Engineer: The target is a MarR family transcriptional regulator from Actinomycetes, possibly just one domain of it. The binder is a nanobody.

Target sequence: MQLIEQHSAGSSAGFLLWHANLRWQRTLTDVLAPMGLTHVQFVVLSTVWWLGRAGDAPRQGEVAEHGGLDTAMTSQVTNALVAKGWIVRGQDPSDGRVSLLYLSPSGRELTELAVVSLDEAERAFFAAAGEQAGDRTRLIEVLRLLADRDERGSRQSD

Starting nanobody sequence: QVQLQESGGGLVQPGGSLRLSCAASGSIFNIVIMGWYRQAPGKQRELVAAIAINGATKYADSVKGRFTISRDNAKNTVYLQMNSLKPEDTAVYYCTAINLDGGPRYWGQGTQVTVSS

Folding the sequences together gives this model.
Amino acid sequence: MQLIEQHSAGSSAGFLLWHANLRWQRTLTDVLAPMGLTHVQFVVLSTVWWLGRAGDAPRQGEVAEHGGLDTAMTSQVTNALVAKGWIVRGQDPSDGRVSLLYLSPSGRELTELAVVSLDEAERAFFAAAGEQAGDRTRLIEVLRLLADRDERGSRQSD
Amino acid sequence: QVQLQESGGGLVQPGGSLRLSCAASGSIFNIVIMGWYRQAPGKQRELVAAIAINGATKYADSVKGRFTISRDNAKNTVYLQMNSLKPEDTAVYYCTAINLDGGPRYWGQGTQVTVSS
């Protein structure tokens, strides 16, 4: 189906998804810009935060894969975050070509506050889907299927 | 540069309250986070509470429900209301600030809080 030829169809799921995403992107910008963060900078920070929560430092390639970003973008964004002092880059002792990524103490603090802010904003944004817990559960189930994530034991691989 | 000046520390009995203040001056236009760390003798400095310019807050688990951080953006001042104080809250409390453009974290000189009978 050519959505452009049917762009006036407000019942099209693809068209509604596109418009809902545009509004969600604005919400993300409103939260992150005052904190000095772009969306992709937050994706990298939050991915390092998540993958490193057990004390291990993730590889830069793992951050790219988990965050859904290409390698070149991840490298460029990581360089910017290192320059700001939010991320510290190390080398894998077994392979000097591999970068390990750490949050600095300040970067961890910034990331955790951004996560709190986005959780509040997400709750407010998706309140339109319904105020009952079951309504949000149904939405999450649909979104998971569409995002092509398989919870049946799949993990991001190195 | 940013200078941070703490006030409000002192000696208090268990169960008592104190309010710490920290005023920021200097190149303050880009401060994105202010907060409080503390250091007890023989221990590492630890986060107590932080507040972002947008009002989002984070607390150490040990102080949740007892301490409240707030920020007056017009005065570039952060406050820490400390209620139900316990002897384990005894420490030097340091104000901190983080700039939008990164760079080093700024620290105040610290203020002593002592909770003792």
């Amino acid at each position: 189906m050519q959505l452009i030829e049917q762009h006036s169809a407000g019942s099209s799921a693809g068209f509604l998804l596109w418009h809902a995403n545009l509004r969600w992107q604005r919400t993300l910008t409103d939260v992150l810009a005052p904190m000095g963060l772009t969306h992709v900078q937050f994706v990298v920070l939050s991915t390092v935060w998540w993958l490193g929560r057990a004390g291990d430092a993730p590889r830069q390639g793992e951050v790219a894969e988990h965050g859904g970003l290409d390698t070149a973008m991840t490298s460029q964004v990581t360089n910017a975050l290192v320059a700001k002092g939010w991320i510290v880059r190390g080398q894998d002792p077994s392979d000097g070509r591999v970068s390990l990524l750490y949050l600095s103490p300040s970067g961890r603090e910034l990331t955790e506050l951004a996560v709190v802010s986005l959780d509040e904003a997400e709750r407010a944004f998706f309140a339109a889907a319904g105020e009952q817990a079951g309504d949000r559960t149904r939405l999450i189930e649909v979104l998971r299927l569409l995002a092509d994530r398989d919870e049946r034991g799949s993990r991001q691989s190195d | 540069q940013v200078q941070l000046q703490e006030s409000g520390g002192g000696l208090v009995q268990p169960g008592g309250s104190l309010r710490l203040s920290c005023a920021a001056s200097g190149s303050i236009f880009n401060i994105v986070i202010m907060g409080w760390y503390r250091q007890a003798p023989g221990k590492q400095r630890e986060l107590v509470a932080a507040i972002a310019i947008n009002g989002a807050t984070k607390y150490a688990d040990s102080v949740k429900g007892r301490f409240t951080i707030s920020r007056d953006n017009a005065k570039n001042t952060v406050y820490l209301q400390m209620n139900s104080l316990k002897p384990e809250d005894t420490a030097v409390y340091y104000c901190t600030a983080i700039n939008l453009d990164g760079g080093p974290r700024y620290w105040g000189q610290g203020t002593q809080v002592t909770v003792s009978s």

Which site are we looking at?

Analyst: A mostly helical surface, taking in target residues Val31 to Gly36, Lys84, Trp86 and much of the stretch from Pro105 to Ser117. Numbering runs sequentially along each chain, with no antibody scheme. Every structure and every effect on binding here is computed, not measured.

Engineer: Each trial is compared with the reference, the best design so far. The starting nanobody has no reliable placement on the target, so its residues have no known partners. Take Gly103 to Asp, in CDR3. Is that a predicted gain, loss or wash?

Analyst: A loss. The placement stays uncertain, so no contact explains it.

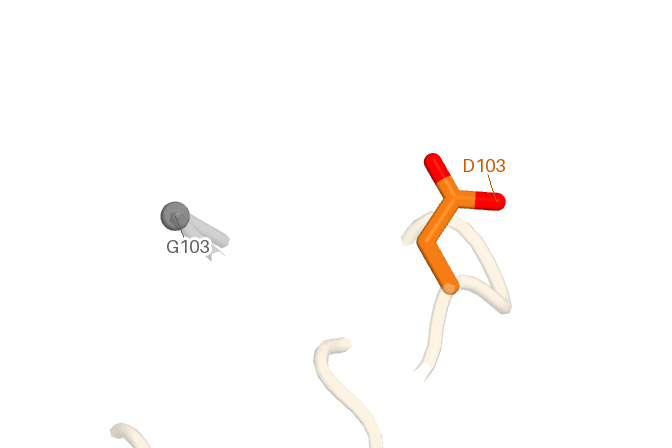
Gly103 to Asp, with the old binder laid onto the new pose and no target residue near enough to draw; close-ups show old side chains in gray, new ones in orange and target residues in blue. Throughout, dashed lines are the polar contacts of just the one model drawn; the discussion ignores those that don't recur across predictions.

Engineer: If the Ile33 to Ala variant were made, in CDR1, would it lose grip?

Analyst: No, its predicted grip stays about the same. Trimming the side chain leaves the binding mode unresolved.

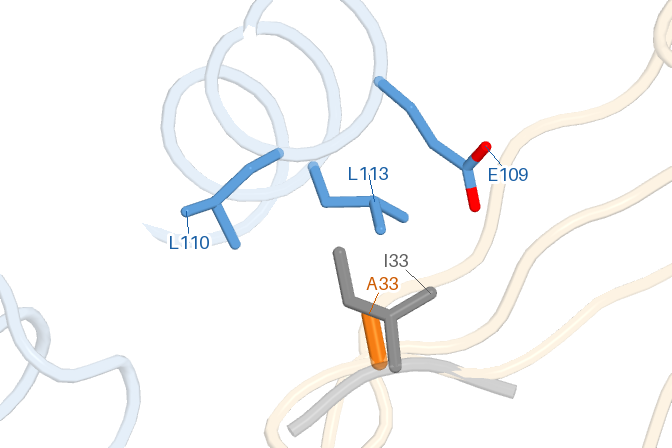
Ile33 to Ala, with target Glu109, Leu110 and Leu113.

Engineer: Does Lys58 to Arg, in CDR2, weaken the interaction?

Analyst: No, the modelled interaction is essentially unaffected. One long, positive side chain replaces another, and the docking remains unsettled.

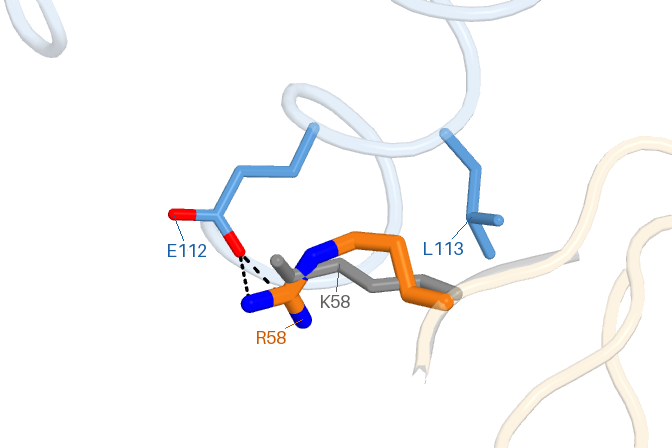
Lys58 to Arg, with target Glu112 and Leu113.

Engineer: Quick sanity check on Ile33 to Arg: gain, loss or wash?

Analyst: A predicted loss, still without a dependable pose. Since alanine is tolerated, added charge or bulk may matter more than losing the isoleucine.

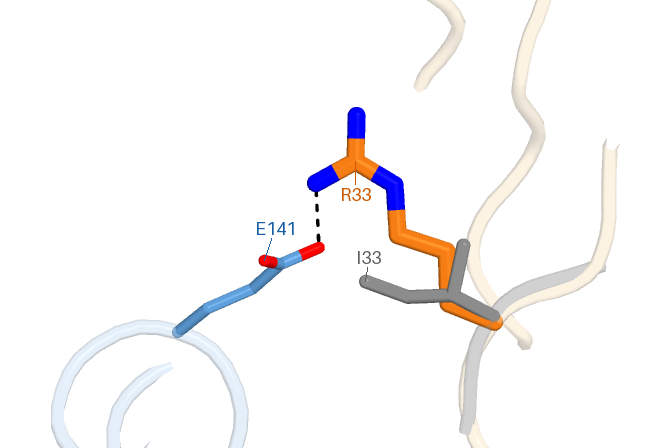
Ile33 to Arg, with the old binder laid onto the new pose and target Glu141 drawn.

Engineer: Would Gly102 to Val, in CDR3, cost the nanobody grip?

Analyst: Yes, its predicted grip loosens. Valine restricts the backbone far more than glycine, but with no trustworthy complex that explanation is a guess.

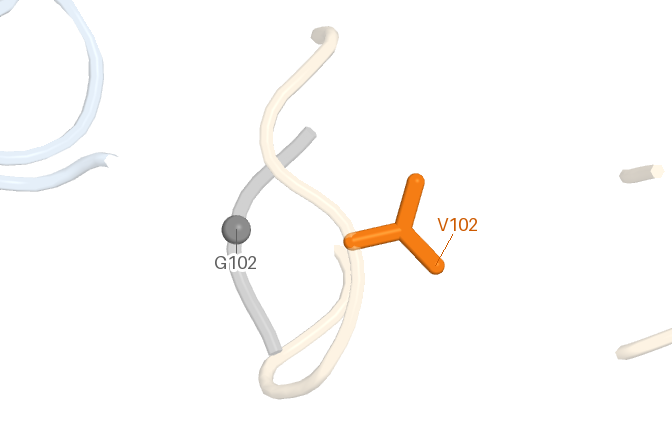
Gly102 to Val, with the old binder laid onto the new pose and no target residue within drawing range.

Engineer: Does Ile98 to Tyr, also in CDR3, weaken the interaction?

Analyst: Yes, in the prediction it does. The ring might be too bulky, though the placement is too doubtful to identify a clash.

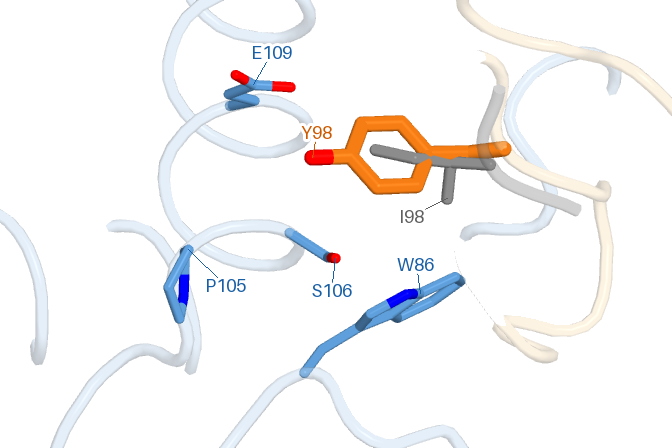
Ile98 to Tyr, with target Trp86, Pro105, Ser106 and Glu109.

Engineer: What about Gly103 to Asn: gain, loss or wash?

Analyst: A computed loss, again with no settled pose. Neutral asparagine and charged aspartate both fare worse, which suggests the position benefits from glycine's small size or flexibility.

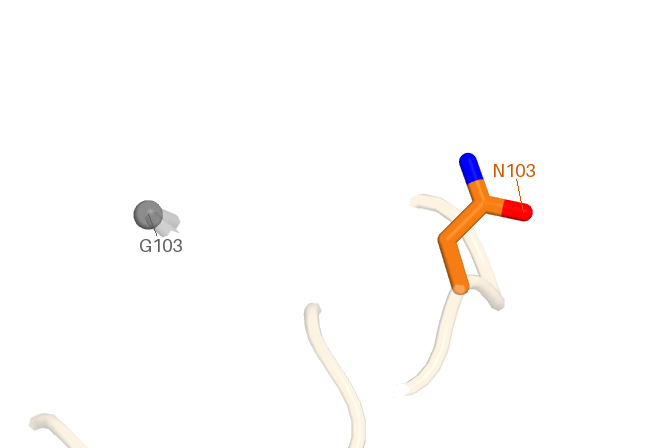
Gly103 to Asn, with the old binder laid onto the new pose and no target residue close by.

Engineer: If Ile53 to Trp and Thr57 to Leu were made together in CDR2, would the nanobody lose grip?

Analyst: Yes, its grip is expected to loosen. The extra hydrophobic bulk yields no convincing complex, and neither substitution can be blamed individually.

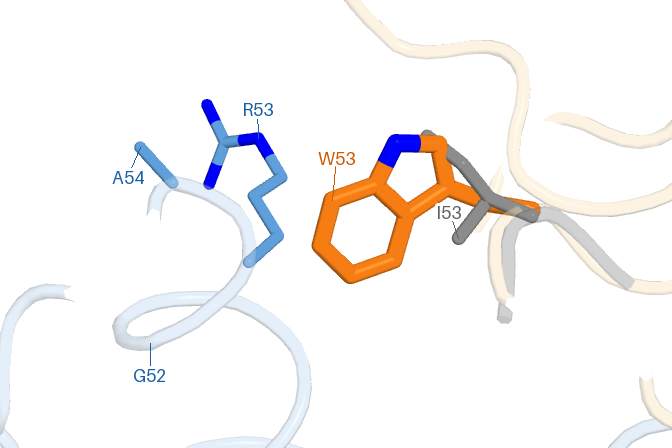
Ile53 to Trp, with the old binder laid onto the new pose and target Gly52, Arg53 and Ala54 drawn.

Engineer: Does Ile98 to Val with Arg105 to Asn, both in CDR3, weaken the interaction?

Analyst: Yes, the modelled interaction weakens. The pair shortens a hydrophobic side chain and removes a positive charge. Either could matter, and there are no reliable contacts to decide.

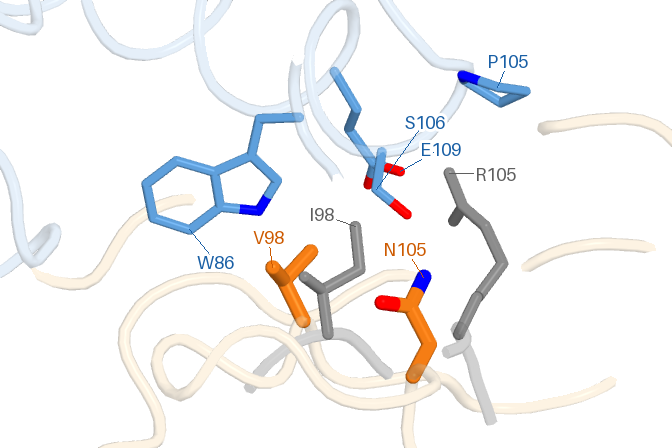
Ile98 to Val and Arg105 to Asn, with target Trp86, Pro105, Ser106 and Glu109.

Engineer: Quick check on Ala52 to Glu, in CDR2: gain, loss or wash?

Analyst: A predicted loss. A larger, charged side chain may fit poorly here, but the docking is too uncertain to say why.

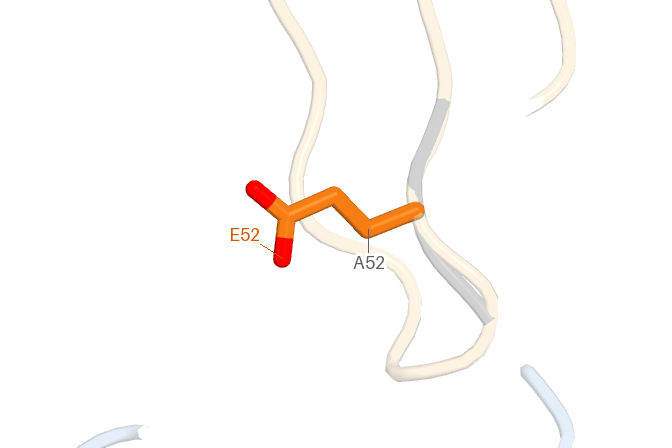
Ala52 to Glu, with the old binder laid onto the new pose and no target residue near enough to show.

Engineer: Would a variant with Ile28 to Thr in CDR1 and Asn99 to Arg in CDR3 lose grip?

Analyst: No, its predicted grip tightens, and it becomes the reference. There is now a credible pose. Binder Thr28 makes no lasting contact with the target, and Arg99 only grazes target Trp86, so direct contacts hardly explain the gain. The pair may influence loop shape, and neither substitution can take the credit alone.

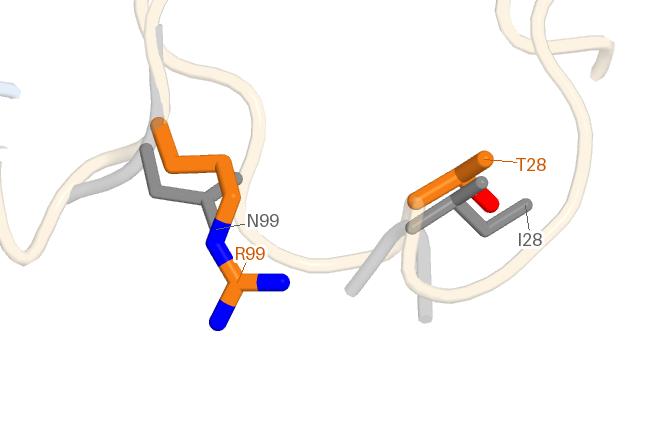
Asn99 to Arg and Ile28 to Thr, with no target residue close enough to draw.

Engineer: In this reference, binder Ile98 rests against target Ser106 and Glu109. Does Ile98 to Asp weaken the interaction?

Analyst: No, the computed interaction is essentially unaffected, so we keep isoleucine. Asp98 hydrogen bonds to target Ser106, and binder Arg105 gains a hydrogen bond and packing with that same serine. However, Asp98 sits near the like charge of target Glu109, and binder Ile53 loses contact with target Pro34. The gains and costs plausibly cancel.

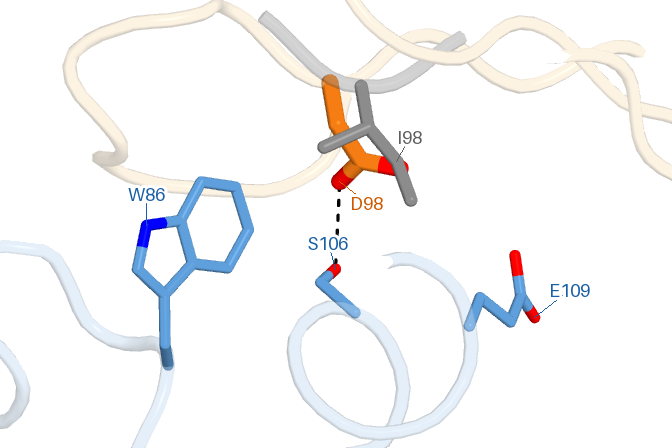
Ile98 to Asp, with target Trp86, Ser106 and Glu109.

Engineer: Binder Ile33 lies against target Glu109, Leu110 and Leu113. Is Ile33 to His a gain, loss or wash?

Analyst: A large predicted loss, and the pose becomes unreliable. A polar ring probably suits those two leucines poorly. That fits arginine faring worse and small, nonpolar alanine being tolerated, though both of those trials lack a dependable pose.

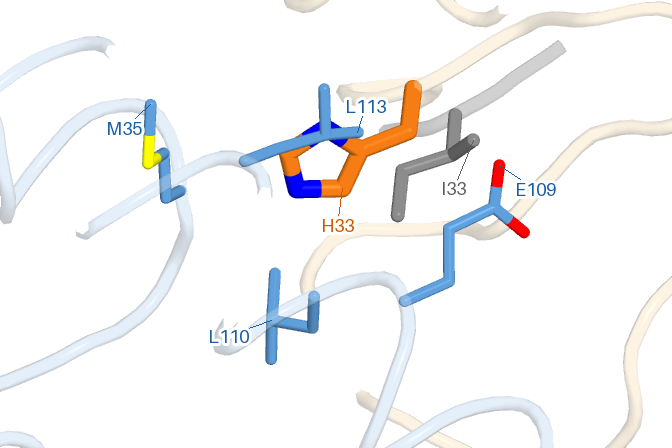
Ile33 to His, with target Met35, Glu109, Leu110 and Leu113.

Engineer: Binder Asn54, in CDR2, hydrogen bonds to target Ser117. If the Asn54 to Trp variant were made, would it lose grip?

Analyst: Yes, its modelled grip loosens sharply, and no clear binding mode survives. Tryptophan probably cannot reproduce that hydrogen bond, and its large ring may crowd the helix.

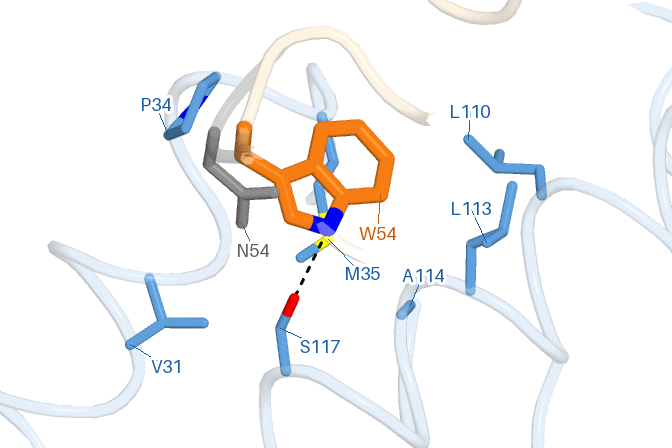
Asn54 to Trp, with target Val31, Pro34, Met35, Leu110, Leu113, Ala114 and Ser117.

Engineer: Binder Lys58 lies along target Glu112 and forms a salt bridge with it. Does Lys58 to Leu weaken the interaction?

Analyst: No, the predicted interaction tightens greatly, and this becomes the reference. Leu58 keeps the packing against target Glu112 and adds Leu113. Elsewhere, the binder's framework Leu47 meets target Glu109, and its Arg105 hydrogen bonds to target Ser106. An exposed salt bridge often contributes little because water competes for both charges, so covering hydrophobic surface is likely worth more here. Arginine, which keeps the charge, makes no real difference in the starting design.

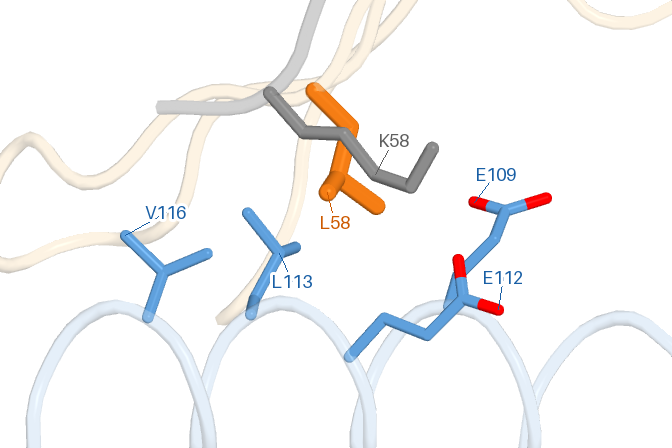
Lys58 to Leu, with target Glu109, Glu112, Leu113 and Val116.

Engineer: Binder Asp101, in CDR3, only brushes target Lys84. Quick check on Asp101 to Tyr: gain, loss or wash?

Analyst: A large computed loss. Tyr101 makes only glancing contact with target Lys84 and Trp86, while binder Leu47 comes away from target Glu109. Aspartate may support the loop's shape or offer a favorable charge near the lysine, but the contacts don't fully explain so large a drop.

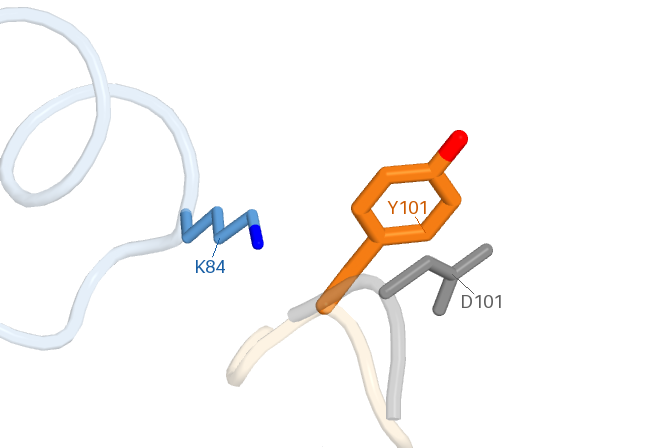
Asp101 to Tyr, with target Lys84.

Engineer: Next door, binder Leu100 sits against target Met35 and Gly36. Would Leu100 to Gly cost grip?

Analyst: No, the predicted grip tightens, making this the reference. Gly100 has only light contact with target Met35, Gly36, Lys84 and Trp86. Added packing doesn't explain the gain, so perhaps removing the side chain relieves crowding or lets CDR3 settle more comfortably.

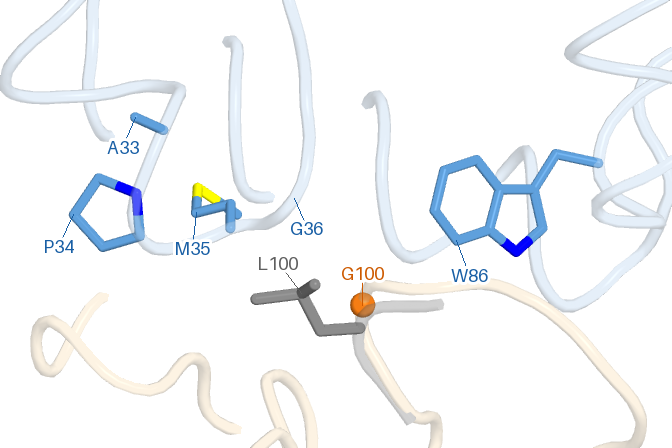
Leu100 to Gly, with target Ala33, Pro34, Met35, Gly36 and Trp86.

Engineer: Binder Leu58 contacts target Glu112 and Leu113, and binder Gly103 makes a backbone-to-backbone hydrogen bond with target Lys84. Does Leu58 to Lys together with Gly103 to Ala weaken the interaction?

Analyst: Yes, the modelled interaction weakens greatly, so the reference stands. Lys58 restores the salt bridge to target Glu112 but gives up Leu113, and Ala103 no longer holds any steady contact. Binder Ile33 picks up target Glu109, evidently without compensating. Both substitutions probably hurt, given the earlier results at these positions, but this trial cannot separate their shares.

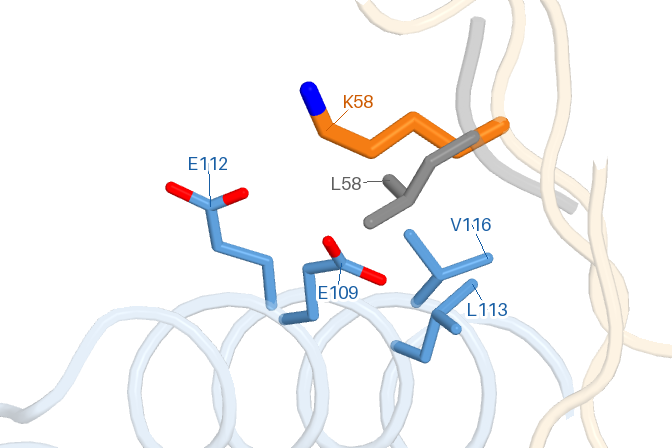
Leu58 to Lys, with target Glu109, Glu112, Leu113 and Val116.

Engineer: Which design comes out best overall?

Analyst: The one carrying Ile28 to Thr, Lys58 to Leu, Asn99 to Arg and Leu100 to Gly. It is predicted to bind far better than the start, with a confidently modelled interface.

Final sequence: QVQLQESGGGLVQPGGSLRLSCAASGSTFNIVIMGWYRQAPGKQRELVAAIAINGATLYADSVKGRFTISRDNAKNTVYLQMNSLKPEDTAVYYCTAIRGDGGPRYWGQGTQVTVSS

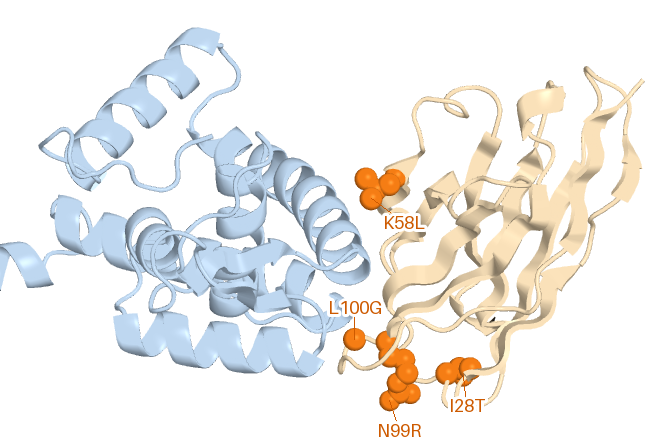
The whole final complex, with the target in pale blue, the binder in pale orange and side chains that differ from the start as orange spheres.

Engineer: So what does this target want from a binder?

Analyst: The predictions favor nonpolar cover for its hydrophobic patch. Binder Ile33, Ala52 and Leu58 gather around target Leu113, with Ile33 also reaching Leu110. Binder Val32 and Ile53 meet target Met35 and Pro34, respectively.

Around that patch, they favor well-placed polar partners. Binder Asn54 hydrogen bonds to target Ser117. Target Glu109 takes a hydrogen bond from the binder's framework Tyr37, packing from its Leu47 and a salt bridge from its Arg105. Target Ser106 hydrogen bonds to that arginine and lies against binder Ile98, where aspartate is also tolerated. Several of these contacts, including the framework ones, are never tested by substitution.

In the binder's CDR3, the predictions favor glycine at 100, 102 and 103, the last bonding through its backbone to target Lys84, along with aspartate at 101. Thr28 and Arg99 are supported only as a pair. The choices to avoid are histidine or arginine at binder position 33, glutamate at 52, large aromatic rings at 54, 98 or 101, and a salt bridge at 58 that comes at the expense of covering target Leu113.